The target is a DUF493 family protein from a Myxococcales bacterium, possibly just one domain of it.

Target sequence: MTSTPTPPHPRTAPSRDALLAVHDFPGEFIIKVFGPGPEQSDFNTRAAALAREVIRDEARITTRERVTPSGAKVCVTLEMHVLTVEEVEQVYARLYTLRDLLMIL

Starting antibody Fv, numbered sequentially along each chain: VH: QVQLVESGPALVKPTQTLTLTCSFSGFSKKSSGLSISWIRQPPGKALEWLALINGVDSAEYSSSLKTRLTISKDTSKSQVVLTMTNMDPVDTATYYCARSDDEGDDFALDFDLWGRGTLVTVSS VL: QPVLTQPPSASGTPGQRVTISCSGSSSIIDDGEISWYQQVPGTAPKLLIYGNFDDLSGVPDRFSGSKSATSASLAISGLQSEDEADYYCAALDISDDFNVVFGGGTKLTVL

Predicted complex (target, then binder):
């Protein structure tokens, strides 16, 4: 084994065309963000804050959390009323800056 | 009514690239929480998950195979496409596409709808 | 790689109760939900709902699931000949990288 492998799939913003094909704008949009649990990190707080940098109107965003039984992982659910596809793109772009991000759905 | 259909069957030679298409129909237009996965099963062996693409075209890949796999969605054709490079006889299997949605547990993927499967044979 | 271990086979007689185990690390089993699938030979797998069956369509209430920190079990009561199939457990793993892990499968024979 001597060759450098091709880099695997980097995380990228969602396709604008895909977003416009299946979502209405303005409309409801949900993102689930997975990371280390709150006893080991402030991931939950950072994820919610990044989304609220884009969705500044508190009436348009609700965040909720679910932590695994061991406390090791958290799912932060971002329930948003988005006005434009650009708002979704901007939320994803900020969330991808989380270095301890395990998964986004 | 609601169904998934895999393309194929396929016969490929070692080192060739496999392309499989999953056609989906009967889904509601607001299926933003729905994900499509590819799962394979070699003859007489266990199921193995390969890749997933969700409603916003975000993809995840099996860690052991991710350098060989690409998954994409063409919503205008109602298709999910998997490519797998550098095929080898050990990749001979039935390939399934399967749906999961976000109505279940946040920390689970439940595949509640499966295609019939398609046989992919990699010749020696 | 995370592994879910199942016995390769199980058997029972009609009317009896059979359990199929699925063991693994606590990071996979304790922190997630275990899904169970039935696969009749020559067909695609079918999801069996783990846990509460009140909302299920098409899955008999004699199928039930339970788990502990490192093990999950599928129980089939009132065993019937049509239950003869392969059974797989599955779990989501997001410990390092995203992965969906299936057990090795259990072939259930109805005697």
């Amino acid at each position: 084994m001597t060759s450098t492998p091709t880099p695997p799939h980097p995380r990228t913003a969602p396709s604008r065309d895909a977003l416009l094909a299946v979502h209405d704008f303005p409309g409801e949009f949900i993102i689930k963000v997975f990371g280390p649990g709150p006893e080991q990190s402030d991931f939950n707080t950072r994820a919610a804050a990044l989304a609220r940098e884009v969705i500044r109107d508190e009436a348009r965003i609700t965040t909720r959390e679910r932590v695994t039984p061991s406390g090791a992982k958290v799912c932060v659910t971002l329930e948003m009323h988005v006005l434009t596809v650009e708002e979704v793109e901007q939320v994803y772009a900020r969330l991808y800056t989380l270095r301890d991000l395990l998964m986004i759905l | 009514q609601v169904q998934l259909v895999e393309s194929g069957p396929a016969l490929v030679k070692p080192t060739q690239t496999l392309t499989l298409t999953c056609s989906f129909s009967g889904f509601s237009k607001k299926s933003s929480g729905l994900s499509i996965s590819w799962i394979r099963q070699p003859p007489g062996k266990a199921l193995e998950w390969l890749a997933l693409i969700n409603g916003v075209d975000s993809a995840e890949y099996s860690s052991s195979l991710k350098t060989r796999l690409t998954i994409s969605k063409d919503t205008s054709k109602s298709q999910v496409v998997l490519t797998m490079t550098n095929m080898d006889p050990v990749d001979t299997a039935t390939y399934y596409c399967a749906r999961s949605d976000d109505e279940g547990d946040d920390f689970a993927l439940d595949f509640d709808l499966w295609g019939r499967g398609t046989l992919v044979t990699v010749s020696s | 790689q995370p592994v879910l271990t199942q016995p390769p086979s199980a058997s029972g007689t009609p009317g009896q109760r059979v359990t199929i185990s699925c063991s693994g690390s606590s990071s996979i089993i304790d922190d997630g939900e275990i899904s169970w699938y039935q696969q009749v030979p020559g067909t695609a797998p079918k999801l069996l709902i783990y846990g509460n069956f009140d909302d299920l369509s098409g899955v008999p209430d004699r199928f039930s699931g339970s788990k502990s920190a490192t093990s999950a079990s599928l129980a089939i009561s009132g065993l019937q000949s049509e239950d003869e199939a392969d059974y797989y457990c599955a779990a989501l793993d997001i410990s390092d990288d995203f992965n969906v892990v299936f057990g090795g499968g259990t072939k259930l024979t109805v005697l």

All structures and outcomes described here are computed predictions, and none is an experimental measurement.

The first variant is heavy-chain K30R, in CDR-H1, where the lysine only grazes target V22 and D24. Computed binding is about unchanged, so the starting design remains the template, the best design so far and the basis for further substitutions. The arginine merely brushes target H23. Swapping one long, positive side chain for another probably matters little when neither is closely engaged.

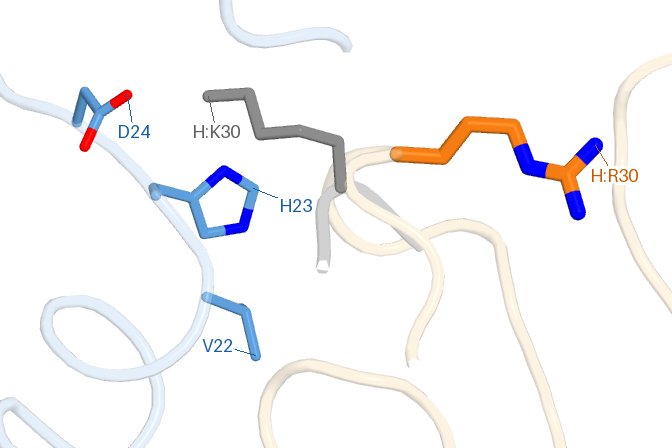
Heavy-chain K30R near target V22, H23 and D24, with the old side chain in gray, the new one in orange and target residues in blue. Here and below, any dashes link polar atoms that lie close in one sampled model; the description keeps to bonds found in a majority of the models.

Light-chain D31Y replaces a CDR-L1 aspartate that rests against target T68, hydrogen bonds to the backbone and side chain of target S70, and forms a salt bridge with target K73. This variant is expected to be a much weaker binder. It yields no reliable model of the complex, so its contacts are unknown. A bulky, neutral ring probably cannot reproduce the close polar fit of a small carboxylate against this loop.

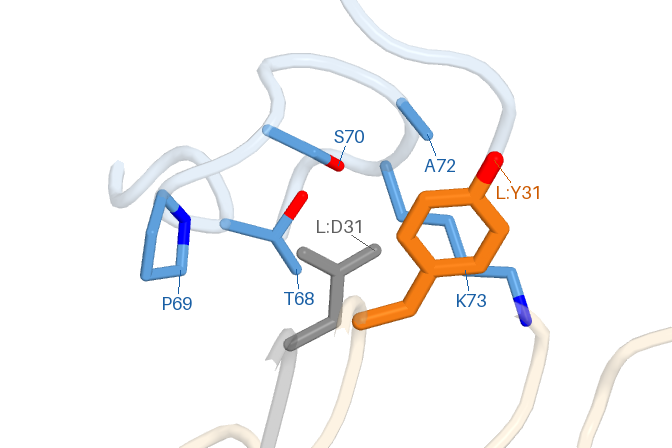
Light-chain D31Y with target T68, P69, S70, A72 and K73.

Heavy-chain S32N changes a CDR-H1 serine that makes only glancing contact with target H23. Computed binding goes up, and this variant becomes the template. The asparagine hydrogen bonds to both H23 and Y92 of the target. Its amide extends farther than the serine hydroxyl and can both donate and accept hydrogen bonds, which plausibly lets it reach partners that serine could not.

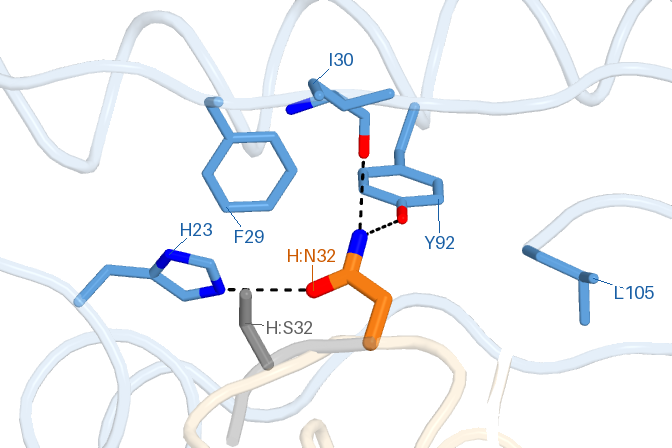
Heavy-chain S32N with target H23, F29, I30, Y92 and L105.

In CDR-H3, heavy-chain F107V alters a phenylalanine that lies against target F34, R66, T68, V74 and C75, mostly strand residues. The variant comes out far behind in the prediction and is dropped. Valine keeps only the contact with F34. Nearby, heavy-chain D105 loses its salt bridge to target R66, and heavy-chain D106 switches from target K32 to R66. Valine is hydrophobic too, but seems too small to cover this patch or hold the neighbouring loop residues in place.

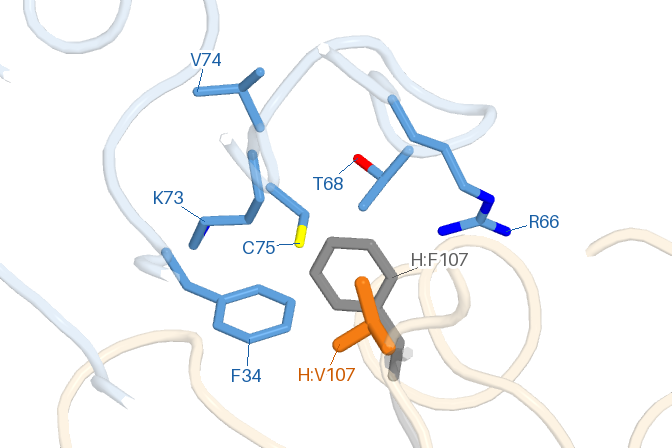
Heavy-chain F107V with target F34, R66, T68, K73, V74 and C75.

Next door, heavy-chain D106Y replaces an aspartate that sits against target K32, F34 and C75 and forms a salt bridge with K32. The substitution is predicted to be very harmful. The tyrosine only skims target F34 and R66, while heavy-chain D105 shifts its salt bridge from target R66 to R64, and heavy-chain F107 loses contact with R66. The likely cost is a lost charge pair, compounded by a ring that fits poorly in the space.

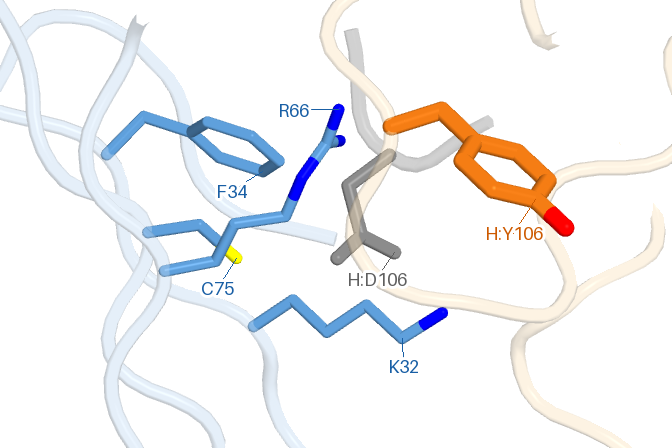
Heavy-chain D106Y with target K32, F34, R66 and C75.

Heavy-chain D105E lengthens by one methylene group the CDR-H3 aspartate that forms a salt bridge with target R66. Computed binding goes down, and the template is kept. Glutamate still makes that salt bridge, and neighbouring residues even gain contacts, so the contacts do not explain the result. The longer, more flexible side chain may simply be harder to hold in a favorable geometry.

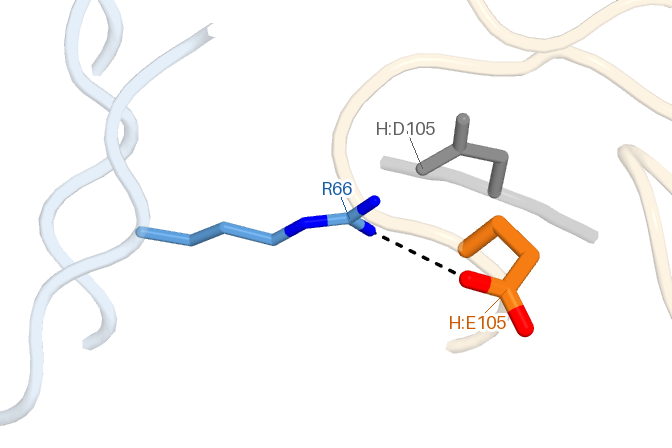
Heavy-chain D105E with target R66.

Heavy-chain S58K moves to CDR-H2, where the serine hydrogen bonds to the backbone of target T12. The prediction puts this variant far behind the template. The hydrogen bond is gone, and lysine makes only faint contact with target T12, Y96 and I104. Its charge may be the difficulty: a charged group is costly to draw out of water, and these neighbours offer no acidic partner in return.

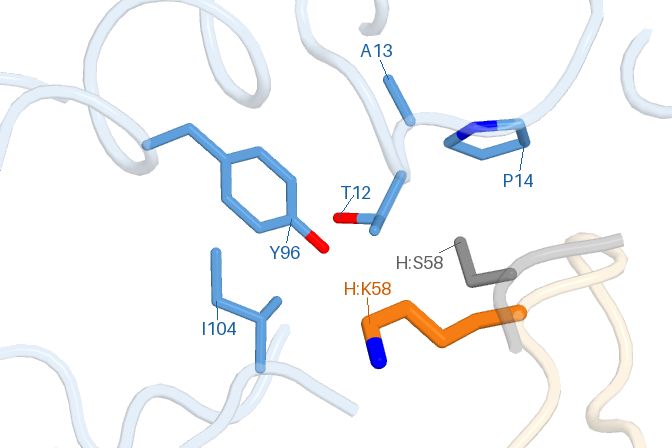
Heavy-chain S58K with target T12, A13, P14, Y96 and I104.

Heavy-chain E60Q removes the charge from a CDR-H2 glutamate that forms a salt bridge with target R11. The result is expected to be a weaker binder. Glutamine has no bridge to R11 and only brushes target M103, and light-chain I94 loses its contacts with target F34 and M103. Because glutamine and glutamate are nearly the same size, the missing charge is the likely cause, perhaps acting partly through that disturbance of the light chain.

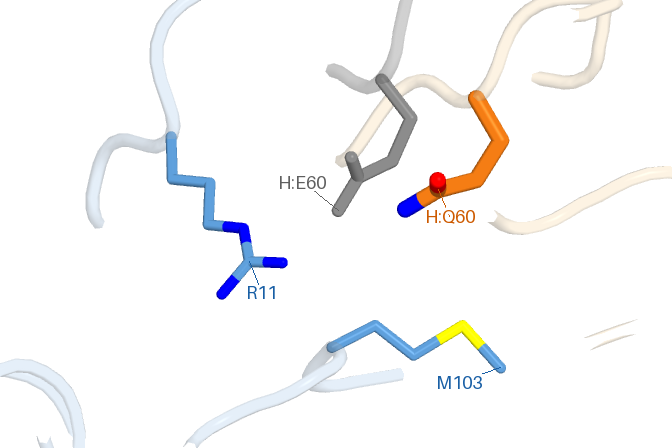
Heavy-chain E60Q with target R11 and M103.

Heavy-chain N32D revisits the CDR-H1 asparagine that hydrogen bonds to target H23 and Y92. Predicted binding goes down, so asparagine stays. The aspartate holds no lasting contact with the target. It has almost the same shape, but it is charged and cannot ordinarily donate a hydrogen bond. Taken with the earlier serine, this suggests that the site needs both the reach and the neutral chemistry of an amide.

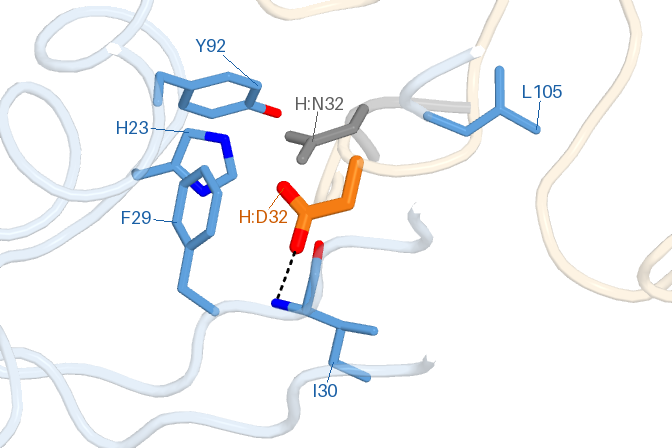
Heavy-chain N32D with target H23, F29, I30, Y92 and L105.

Light-chain D30E extends a CDR-L1 aspartate that leans on target P69. The substitution is predicted to be harmless but brings no clear gain, and it is not carried forward. Glutamate leans on the same proline. This contact probably does not depend on exactly where the carboxylate sits, which would leave room for either length.

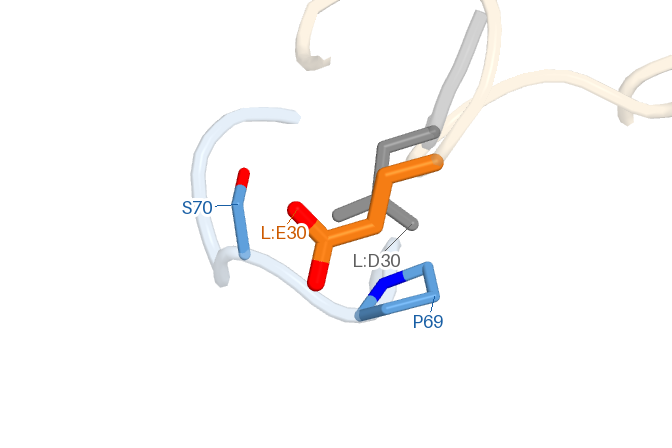
Light-chain D30E with target P69 and S70.

Back in CDR-H2, heavy-chain D57Y replaces an aspartate that hydrogen bonds to target S15 and touches target A18, on a helix. It comes out behind in the prediction. Tyrosine keeps the A18 contact but loses the hydrogen bond. Heavy-chain V56 also comes away from target L19, while heavy-chain T75 picks up target V22. The large ring appears to shift the antibody against the helix without making up for the lost polar contact.

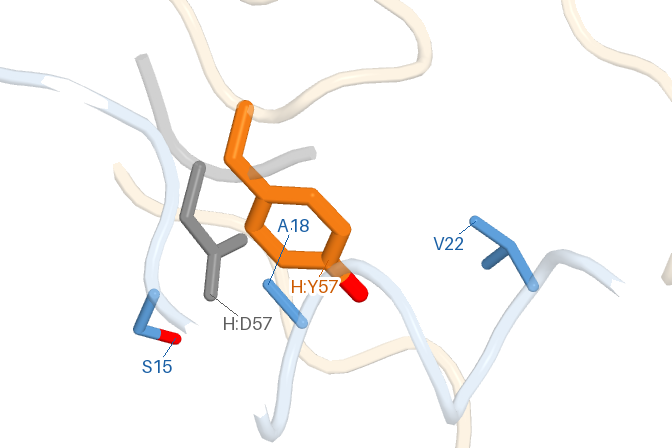
Heavy-chain D57Y with target S15, A18 and V22.

Heavy-chain V56A trims the adjacent valine, which nestles against target P14 and L19 and makes a backbone-to-backbone hydrogen bond with target S15. Computed binding falls. Alanine is left in loose contact with target P14, L19, H23, F29 and Y92, and light-chain I94 loses target M103. The branched side chain probably fills a hydrophobic recess that a lone methyl group cannot, and may thereby position the backbone for its hydrogen bond.

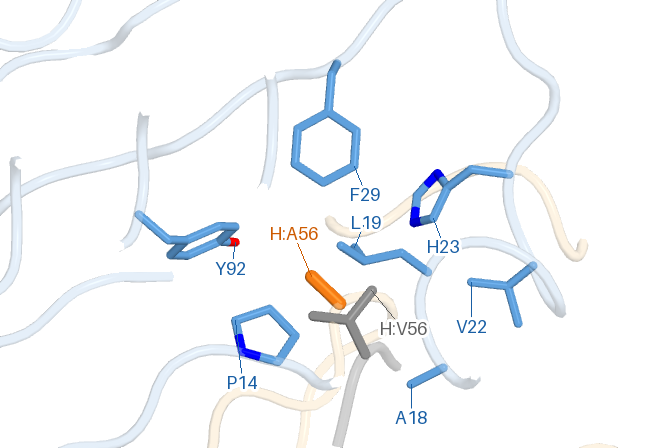
Heavy-chain V56A with target P14, A18, L19, V22, H23, F29 and Y92.

Light-chain I94E puts a charge in CDR-L3, where the isoleucine lies against the strand residues F34 and M103 of the target. This is predicted to be very harmful. The complex can no longer be modelled with confidence, so no new contacts can be described. A reasonable inference is that the substitution both removes hydrophobic packing and pushes a water-loving carboxylate against nonpolar side chains.

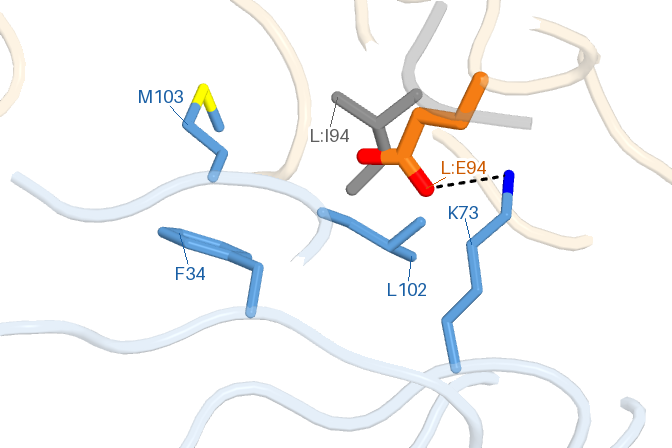
Light-chain I94E with target F34, K73, L102 and M103.

Heavy-chain D106G removes the side chain that pairs with target K32 and touches target F34 and C75. The variant is expected to be a weaker binder than the template. Glycine has only marginal contact with target F34 and R66, and heavy-chain D105 again trades target R66 for R64. Glycine and tyrosine both lose the K32 salt bridge, which points to the aspartate itself as valuable. The larger predicted penalty for tyrosine may reflect its added bulk.

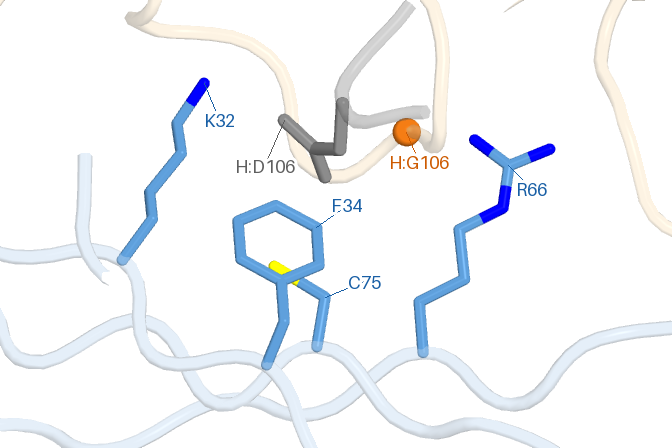
Heavy-chain D106G with target K32, F34, R66 and C75.

Heavy-chain D105Q puts a neutral amide in place of the aspartate paired with target R66. Computed binding goes down. The glutamine instead makes a backbone hydrogen bond with target K32, and heavy-chain D106 takes up a salt bridge to R66, evidently without making good the difference. Charge alone cannot be the explanation, since glutamate also fell behind. Both replacements are longer than aspartate, so a short side chain may be what this position needs.

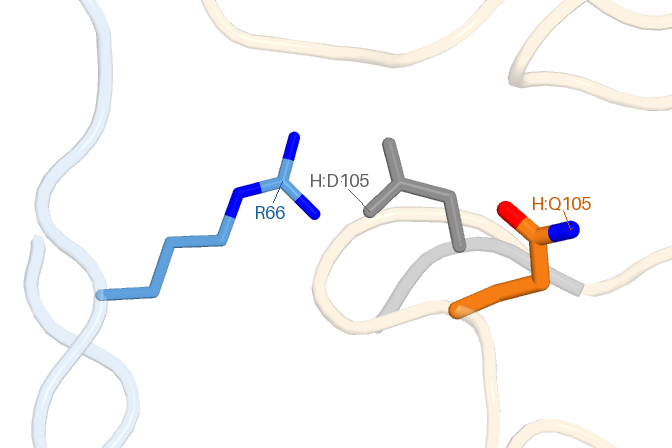
Heavy-chain D105Q with target R66.

Light-chain D31N swaps a carboxylate for an amide. In the current template, the aspartate touches target T68 and hydrogen bonds to both the backbone and side chain of target S70. The variant comes out far behind in the prediction. Asparagine keeps the T68 contact and the side-chain hydrogen bond, but loses the one to the backbone. With tyrosine also predicted to be very harmful, this loop seems to need a compact, negatively charged hydrogen-bond acceptor. Similar size is apparently not enough.

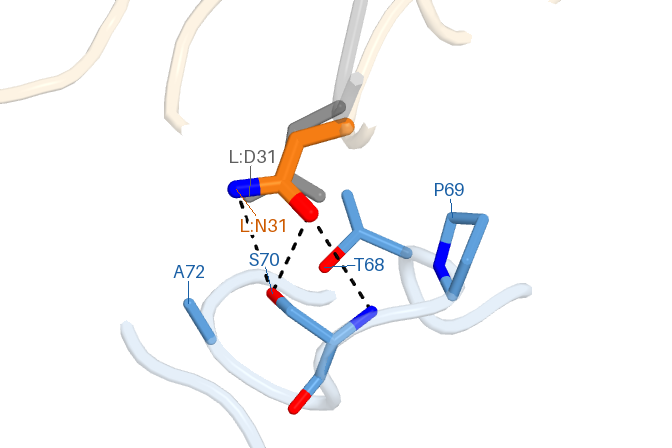
Light-chain D31N with target T68, P69, S70 and A72.

Heavy-chain S58I returns to the CDR-H2 serine that hydrogen bonds to the backbone of target T12. The substitution is predicted to be helpful, and the variant becomes the template. Isoleucine gives up the hydrogen bond and settles against target P14 and Y92. Lysine lost the same bond, so that loss alone is unlikely to explain its result. The site appears to reward a branched, nonpolar side chain that can meet the proline and tyrosine rings.

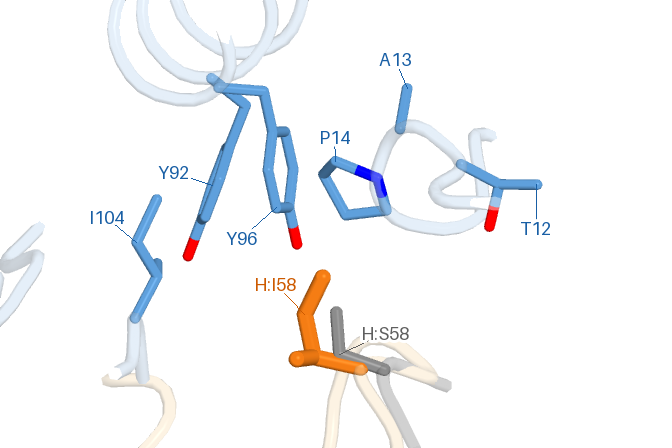
Heavy-chain S58I with target T12, A13, P14, Y92, Y96 and I104.

The best design overall carries heavy-chain S32N/S58I. It has a confidently modelled interface and is expected to be a much stronger binder than the starting design.

Final sequence: VH: QVQLVESGPALVKPTQTLTLTCSFSGFSKKSNGLSISWIRQPPGKALEWLALINGVDIAEYSSSLKTRLTISKDTSKSQVVLTMTNMDPVDTATYYCARSDDEGDDFALDFDLWGRGTLVTVSS VL: QPVLTQPPSASGTPGQRVTISCSGSSSIIDDGEISWYQQVPGTAPKLLIYGNFDDLSGVPDRFSGSKSATSASLAISGLQSEDEADYYCAALDISDDFNVVFGGGTKLTVL

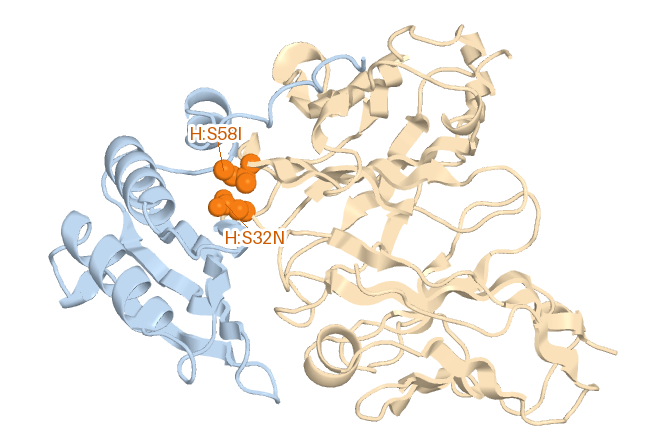
The whole final complex, with the target in pale blue, the antibody in pale orange and the side chains that differ from the start as orange spheres.

On the target's strands, the predictions favor hydrophobic side chains with acidic neighbours. Heavy-chain F107 provides a large ring over target F34, V74 and C75, and light-chain I94 provides nonpolar contact with target F34, L102 and M103. Beside them, aspartates are preferred at heavy-chain 105 and 106, facing target R66 and K32, and at light-chain 31, facing the target loop around S70.

Around the target's helices and N-terminal segment, the predictions favor branched hydrophobic residues at heavy-chain 56 and 58, against target P14, L19 and Y92. They also favor a neutral amide at heavy-chain 32, which in the final model hydrogen bonds to target Y92 and touches target F29. Aspartate is preferred at heavy-chain 57, by target S15, and glutamate at heavy-chain 60, although its bridge to target R11 is not among the final contacts. Heavy-chain Y61, K66, L69 and T70 meet target H9, and light-chain E33 and F98 meet target R66 and M103, but these positions are untested.

The changes to avoid, according to the predictions, are shrinking heavy-chain V56 or F107, putting a charge at heavy-chain 32 or 58 or light-chain 94, and replacing the interface aspartates with bulky rings. Even conservative changes are disfavored at light-chain D31 and heavy-chain D105 and E60, whereas heavy-chain 30 and light-chain 30 each tolerate a replacement of like charge.